The target is a DUF6088 family protein from an unclassified Akkermansia, and the sequence shown may be a single domain of it.

Target sequence: MIYRIRGMGRGSVFSPLDFYDLGSRDAVASALKRLKQAGSIRHLARALYDFPKEDEVLGALDPELEVVIKALERRENMNIYPSEAYAAYGLGLTEQVPMNPVFVALRPMTVQCGVRTIKIRKAPVKILAIKSRVSMSVTQALKWIGPQQVNDDRISHLSLVLTEIQKAQLLKDIRYMPLNQHDVIRRIANVSR

The binder is a 63-residue minibinder that starts as: MEEFISLKEFEKLIYKIIKKSKLKKKEVKFLVKKFIRLLKKGYSPQSLFQKAEKLKKFLAKKR

Folding the sequences together gives this model.
Amino acid sequence: MIYRIRGMGRGSVFSPLDFYDLGSRDAVASALKRLKQAGSIRHLARALYDFPKEDEVLGALDPELEVVIKALERRENMNIYPSEAYAAYGLGLTEQVPMNPVFVALRPMTVQCGVRTIKIRKAPVKILAIKSRVSMSVTQALKWIGPQQVNDDRISHLSLVLTEIQKAQLLKDIRYMPLNQHDVIRRIANVSR
Amino acid sequence: MEEFISLKEFEKLIYKIIKKSKLKKKEVKFLVKKFIRLLKKGYSPQSLFQKAEKLKKFLAKKR
Repeated sequence: MIYRIRGMGRGSVFSPLDFYDLGSRDAVASALKRLKQAGSIRHLARALYDFPKEDEVLGALDPELEVVIKALERRENMNIYPSEAYAAYGLGLTEQVPMNPVFVALRPMTVQCGVRTIKIRKAPVKILAIKSRVSMSVTQALKWIGPQQVNDDRISHLSLVLTEIQKAQLLKDIRYMPLNQHDVIRRIANVSR
Repeated sequence: MEEFISLKEFEKLIYKIIKKSKLKKKEVKFLVKKFIRLLKKGYSPQSLFQKAEKLKKFLAKKR
């Protein structure tokens, strides 16, 4: 187990599920408990651990949010997508950083990860048909901003940072997005400037 | 600021905490940039504030 964790590297986040190929549920649980008690790993939340990244000045850092989310995706066997202000921030559409980030997925849940609350809301089934993670981030960000509040600077910014492949996927996914976003989506993806 | 913090506001608050150390202006600027980089990588603002306060206290005791 410890060699697997070292191979994943410092800053990695995992659950007991990530080690069931190595032993029984009881054996994995006992091994994780011993590694926690030895200080080799940190308990973050129910069935969630990390191998902390050490900073030469700041000491042990909390895990990066994206790494926590990827571990939750594996544990829950579902895709988890940024939503609301966090989606907009990730796309460079706002300087506002959520203190407690919001996501959307097939099933809702809340995870208290240290001092930060990760809220996962249930997404409408229609938007879960979206195939591109970038397309999901865009529609979630536009929902938070409001498509009528998306100015030309924001459209130009998105047109600049999205690749041609991502723009093409955005147009393929448009059918699953709210109708009031479609004009803005076509402008982001339309694509000659 | 109850659910959000802007990058600019975060920078101001981190600077406020760190400038009270005995560090030179260049060192303070370097540390503030480090905290901004960590925030952008998805580290918790709350945790970063706690780290900044601990660092301030450590530097005050360094004799």

The site on the target takes in a long loop from K53 to E64, the stretch from E95 to N100 with its short strand, V115 and R116, and the helical residues L65, A85, Y89 and W144. All structures and effects described here come from computation, and none has been measured in an experiment. Every edit is made to the binder, and each variant is compared with the baseline, the best design up to that point.

Is F35Y/K40F/K41R likely to gain or lose affinity for the target? It is predicted to lose affinity. All three edits lie in the binder's second helix. Y35 rests against target L58 as F35 did, and position 40 still only grazes target Y89. R41 adds a salt bridge to target E64 but stays near the like charge of target K53. The contacts offer no clear cause for the loss.

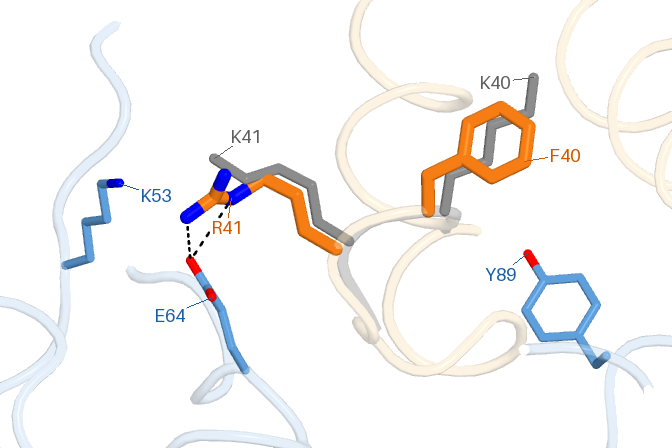
K41R and K40F near target K53, E64 and Y89, with old side chains in gray, new ones in orange and target residues in blue. These views use one predicted model apiece and draw its polar contacts as dashes; the text counts only contacts that most of the models share.

What is the verdict on S44Y? Detrimental, by prediction. S44 sits in the loop between the binder's second and third helices, against target R116. Tyrosine also reaches target L65, but the hydrogen bond from the backbone of binder G42 to R116 disappears. The ring may be too bulky for the loop to sit as before.

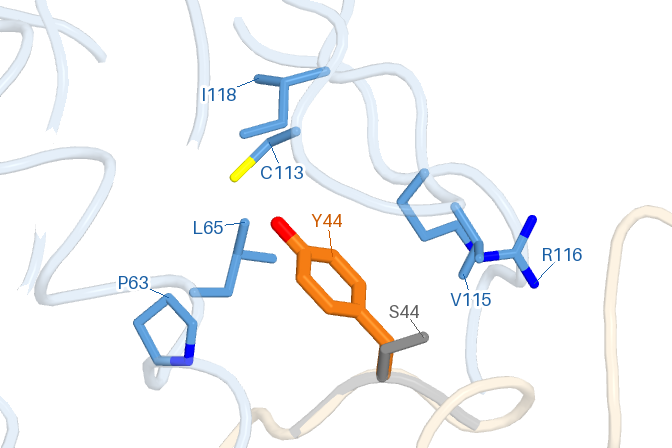
S44Y with target L65, V115, R116 and their neighbours.

Is complex formation favoured or disfavoured by L7Q? The model disfavours it. In the binder's first helix, glutamine keeps the backbone hydrogen bond to target E95 but gives up leucine's nonpolar contact with target V97. A flexible amide with no new partner is probably a poor exchange.

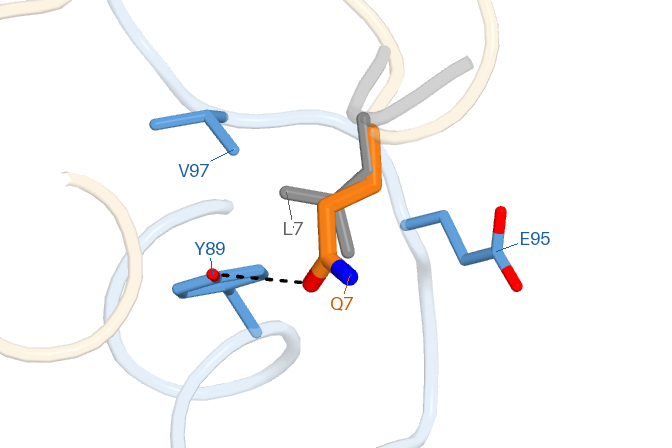
L7Q beside target Y89, E95 and V97.

Should I5E/L7D/Q46M raise or lower affinity? A drop is expected. The binder's strand pairs with the target's, and here that pairing unravels: binder positions 3, 5 and 7 lose their backbone hydrogen bonds to target M99, V97 and E95. In the third helix, M46 keeps target V115 but lets go of M99. Acidic side chains plausibly suit neither the nonpolar V97 and M99 nor the acidic E95, though no edit is tested alone.

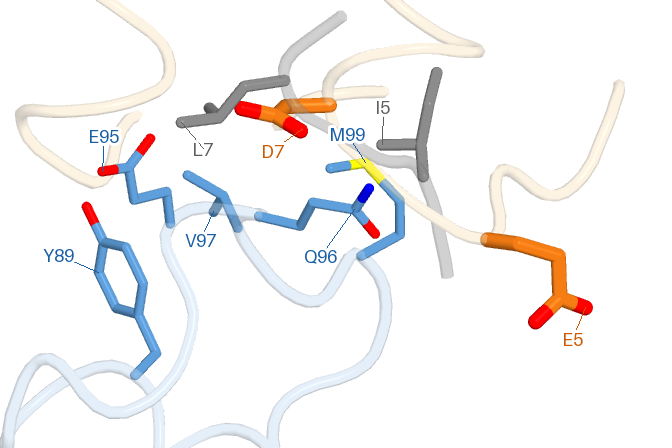
L7D and I5E along target E95 to M99, with Y89.

How is F4L/I5L/S6T judged? Neutral, in the model, so the baseline stays. Within the binder's strand, L4 holds target Q96 and P98 but not A85 or W144, L5 reproduces the contacts of I5, and T6 stays as peripheral as serine. Binder L7 loses target V97, while binder Q46 gains a hydrogen bond to target N100. Conservative edits that preserve the pairing seem tolerable.

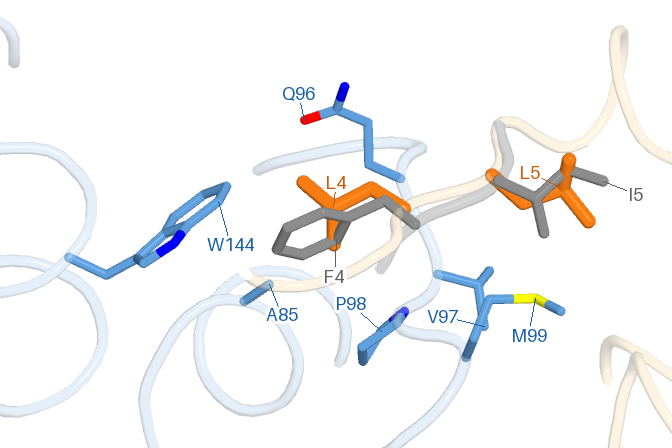
F4L and I5L with target A85, Q96 to M99 and W144.

Does F4W/I5N/K41G help or hinder complex formation? It is predicted to hinder it severely. Of the target residues around F4, tryptophan retains only Q96. N5 keeps the backbone bond to target V97 but no longer covers M99, and G41 escapes target K53 while making little contact of its own. The lost nonpolar contact along the strand is a likely cause, and glycine may also loosen the second helix.

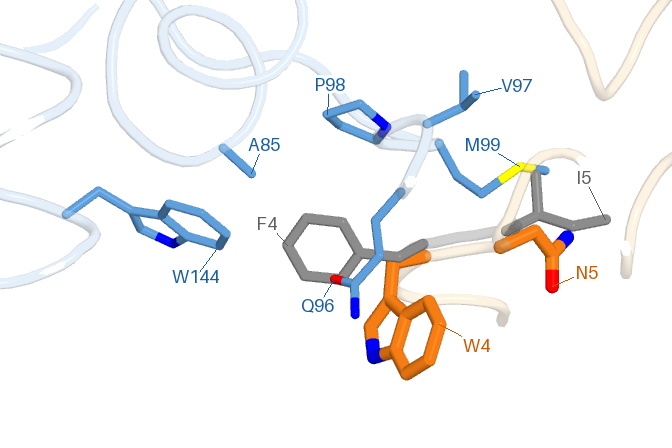
F4W and I5N facing target A85, Q96 to M99 and W144.

Is K34F likely to gain or lose affinity? It is predicted to lose. From the second helix, K34 forms a salt bridge with target D55 and leans on target L58. Phenylalanine touches both but cannot pair with the charge, and an aromatic ring pressed against a carboxylate is probably a poor match.

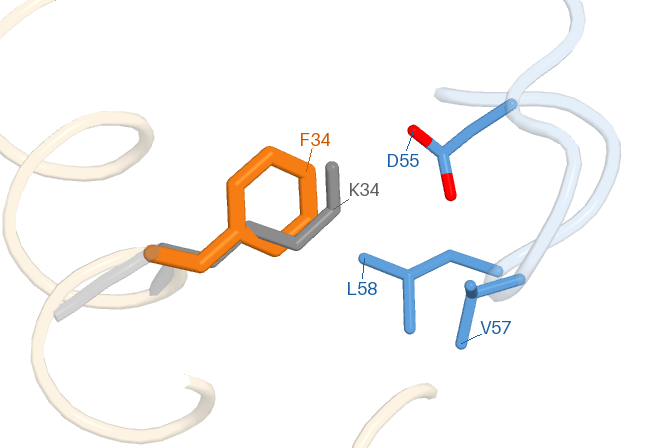
K34F beside target D55, V57 and L58.

What is the verdict on E2K/K40R/S47F? The prediction is neutral, and the edits are not kept. Binder positions 2 and 40 stay at the fringe, near target M99 and Y89. In the third helix, F47 trades serine's hydrogen bond to target D62 for added contact with target L61, and the two may roughly cancel.

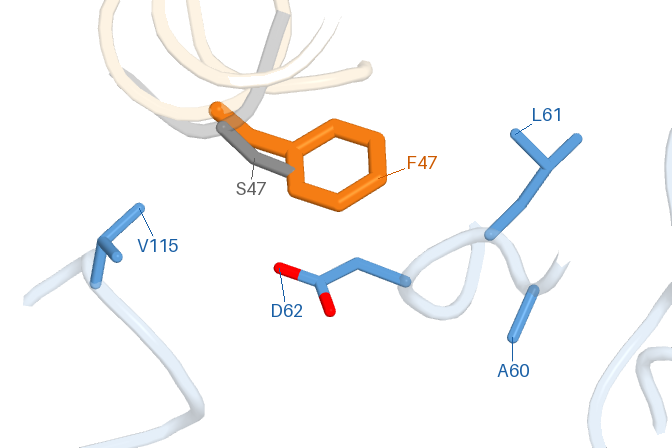
S47F with target A60, L61, D62 and V115.

Is complex formation favoured or disfavoured by I5H/Y43W/S44W? It is strongly disfavoured in the model. H5 and W43 keep their predecessors' contacts, while W44 spreads from target R116 onto L65, C113 and I118. As with S44Y, binder G42 loses its hydrogen bond to R116, and binder K51 also slips off target L58. Bulk at 44 is again a suspect, though the other edits may contribute.

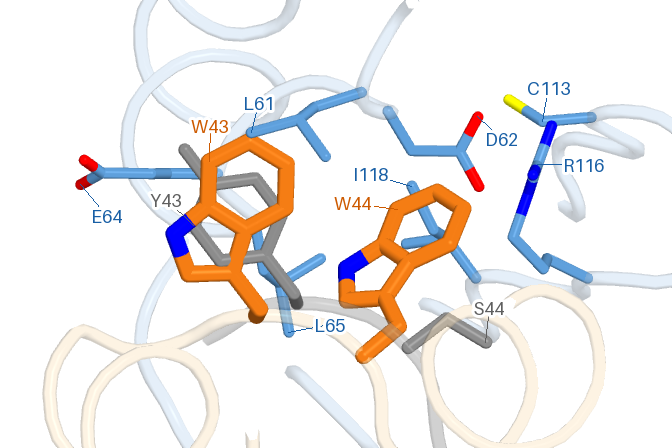
Y43W and S44W among target residues including L61, D62, L65, C113, R116 and I118.

Would F4W/P45F/Q46Y strengthen or weaken binding? Weaker binding is predicted. W4 touches target Q96 and P98 but misses A85 and W144. In the third helix, F45 and Y46 still meet target M99, but glutamine's hydrogen bond to the M99 backbone is gone. The larger rings reach no new partners and may simply fit less well.

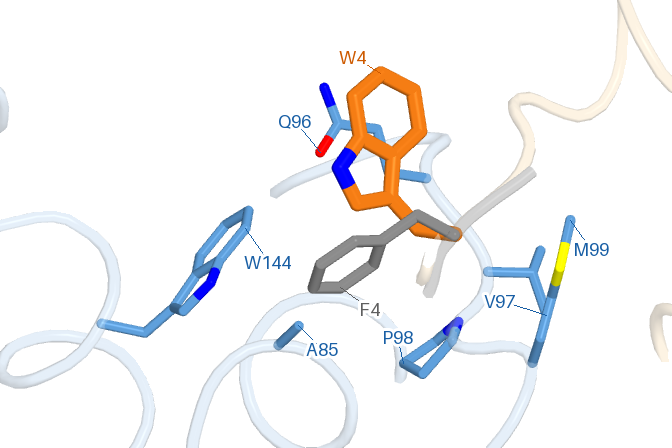
F4W with target A85, Q96 to M99 and W144.

How does K51Y fare? It is computed to be neutral and is not carried forward. From the third helix, K51 hydrogen bonds to the backbone of target L58 and A60 and lies against L58 and L61. Tyrosine keeps the leucine contacts and bonds to the backbone of target D62 instead, apparently an equivalent way to hold this loop.

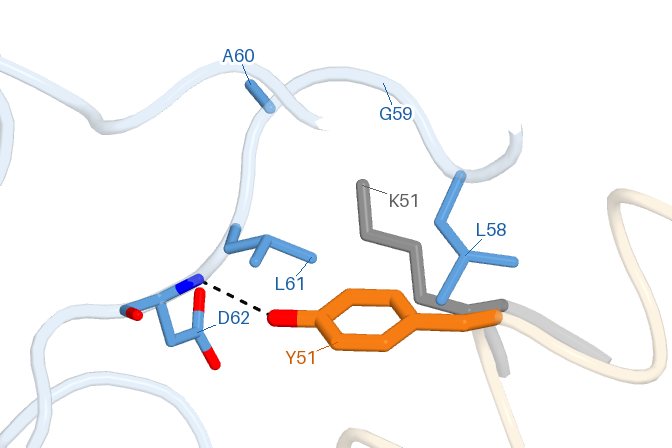
K51Y against the target loop from L58 to D62.

Does K51E favour or disfavour the complex? The prediction is that it disfavours it. Glutamate only brushes target L58 and A60, losing both the hydrogen bonds and the nonpolar contact. Unlike lysine or tyrosine, it cannot donate a hydrogen bond to a backbone carbonyl, and its charge likely sits badly near this acidic loop.

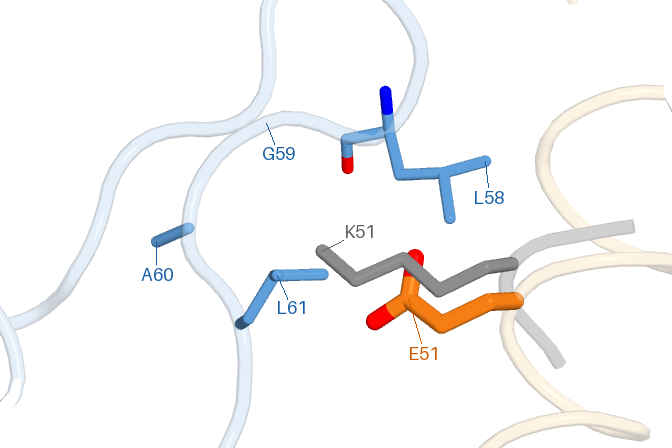
K51E beside target L58 to L61.

Is S44A likely to gain or lose affinity? It is predicted to gain, and it becomes the baseline. Alanine rests against target R116 just as serine did. Elsewhere, binder E3 gains contact with target M99, binder F4 loses target W144, and binder L7 shifts from target V97 to E95. These shifts do not explain the gain, but a small nonpolar group may suit this spot better than a hydroxyl with no partner on the target.

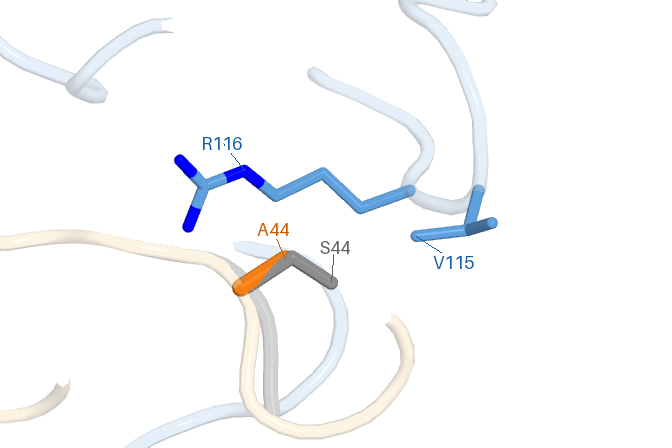
S44A next to target V115 and R116.

What is the verdict on I5Y/L7A/L55I? Detrimental, according to the model. Y5 keeps the strand pairing and adds contact with target V97, but A7 loses its hold on target E95, backbone bond included. In the third helix, I55 draws back from target V57, and binder L39 also loses target V97. Losses at both ends of the interface probably outweigh anything tyrosine adds.

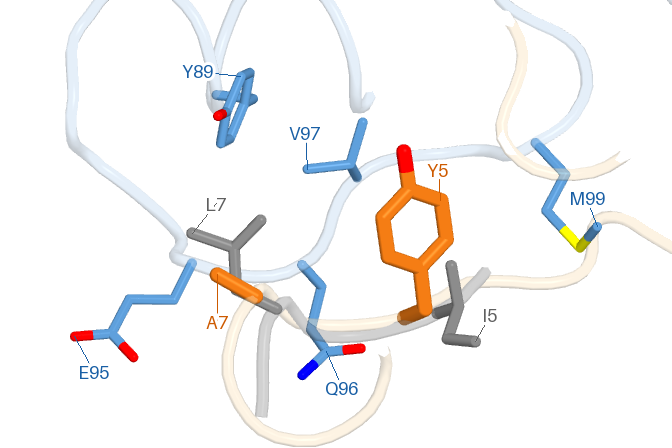
I5Y and L7A with target Y89, E95 to V97 and M99.

Is complex formation favoured or disfavoured by F4H/L7H/E11K? It is predicted to be favoured, and these edits join S44A in the baseline. H4 keeps target A85, Q96 and P98 and adds V97. H7 retains target E95 and reaches target Y89, lying against it and forming a hydrogen bond. K11, in the first helix, has no lasting contact with the target. Histidine's compact, polar ring plausibly suits these partly polar surroundings, but the credit cannot be divided among the edits.

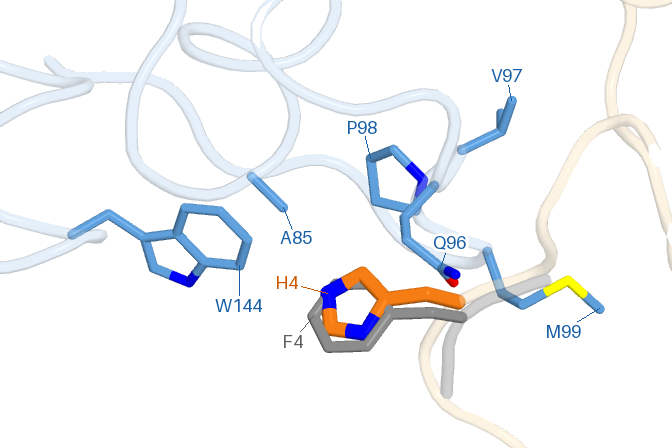
F4H with target A85, Q96 to M99 and W144.

Should K24S/L38F/A44S raise or lower affinity? It is expected to lower it. Binder loop position 24 stays clear of the target. In the second helix, F38 makes fuller contact with target L58 and L61 and reaches D55, while binder K34 shifts from target L58 to V57. S44 still meets target R116, but it undoes an edit that helped on its own, which may account for part of the loss.

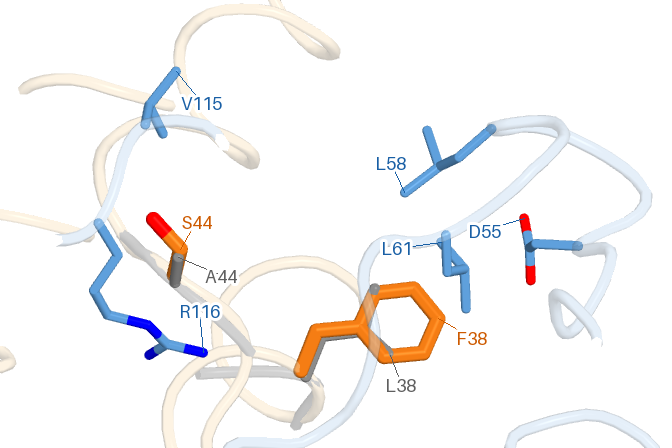
L38F and A44S with target D55, L58, L61, V115 and R116.

How is F35V/L38V/A44D judged? Strongly detrimental, by prediction. Both valines touch target L58. D44 forms a salt bridge with target R116 but also comes close to the like charge of target D62. Nearby, binder Q46 loses its hydrogen bond to target M99, and binder S47 loses close contact with D62. Repulsion may unsettle this region, and valines, which are poor helix formers, may add to the cost.

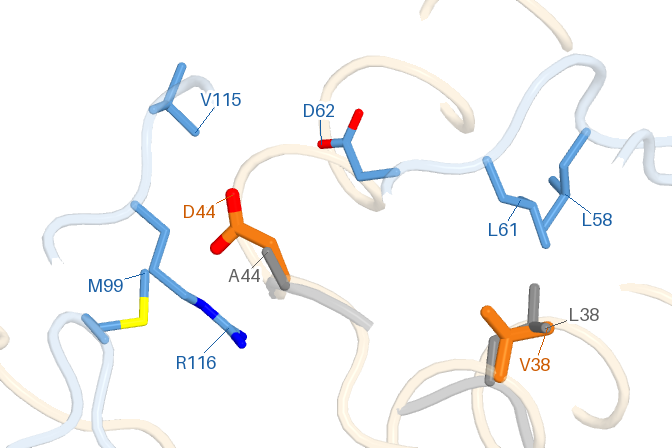
A44D and L38V with target L58, L61, D62, M99, V115 and R116.

Does K34I/F35M/Y43N help or hinder complex formation? Neither, in the model, so the baseline stands. I34 leaves the target and forfeits the D55 salt bridge, while M35 maintains contact with target L58. N43 exchanges tyrosine's broad contact with target L61 to E64 for hydrogen bonds to the side chain and backbone of D62, and binder K41 no longer lies close to target K53. Gains may offset losses, and the salt bridge appears dispensable in this setting.

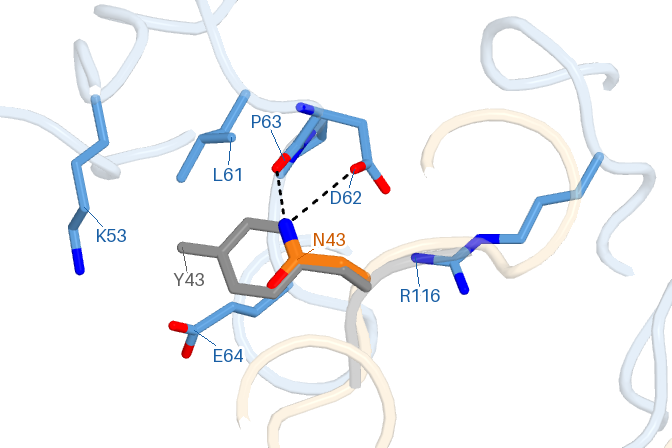
Y43N with target K53, L61 to E64 and R116.

The best design overall is F4H/L7H/E11K/S44A, which is predicted to bind better than the start and has a confidently modelled interface.

Final sequence: MEEHISHKEFKKLIYKIIKKSKLKKKEVKFLVKKFIRLLKKGYAPQSLFQKAEKLKKFLAKKR

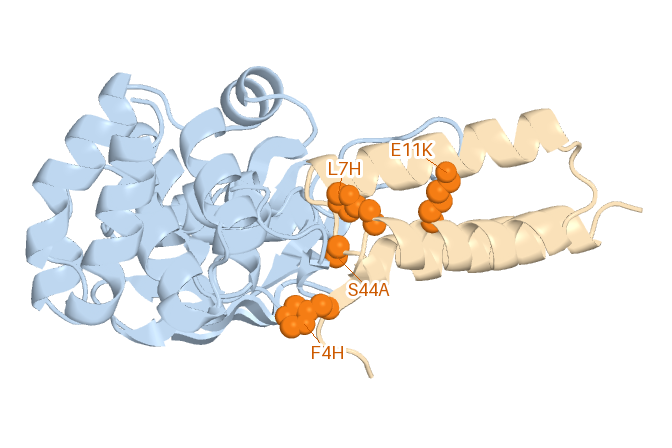
The final complex, with the target in pale blue, the binder in pale orange and the side chains that differ from the start as orange spheres.

For this target, the predictions favour a binder that pairs its backbone, through positions 3, 5 and 7, with target M99, V97 and E95. Position 5 does well with isoleucine or leucine covering target M99. Histidines at 4 and 7 are favoured as part of a set with K11, with H7 reaching target Y89. Variants carrying tryptophan at 4, acids along this stretch, or glutamine or alanine at 7 all fare worse.

At target R116, the predictions favour a small nonpolar residue at binder position 44, with alanine the best tried and the G42 backbone bond intact. Aromatic rings and aspartate are best avoided there, even though they add contacts. Glutamine at 46 is worth keeping for its bond to the target M99 backbone.

Along the target's long loop, the modelled preference is for a nonpolar residue at binder position 35 against L58 and a long hydrogen bond donor, lysine or tyrosine, at 51. Binder positions 43 and 47 appear more forgiving, while phenylalanine at 34 and glutamate at 51 are disfavoured.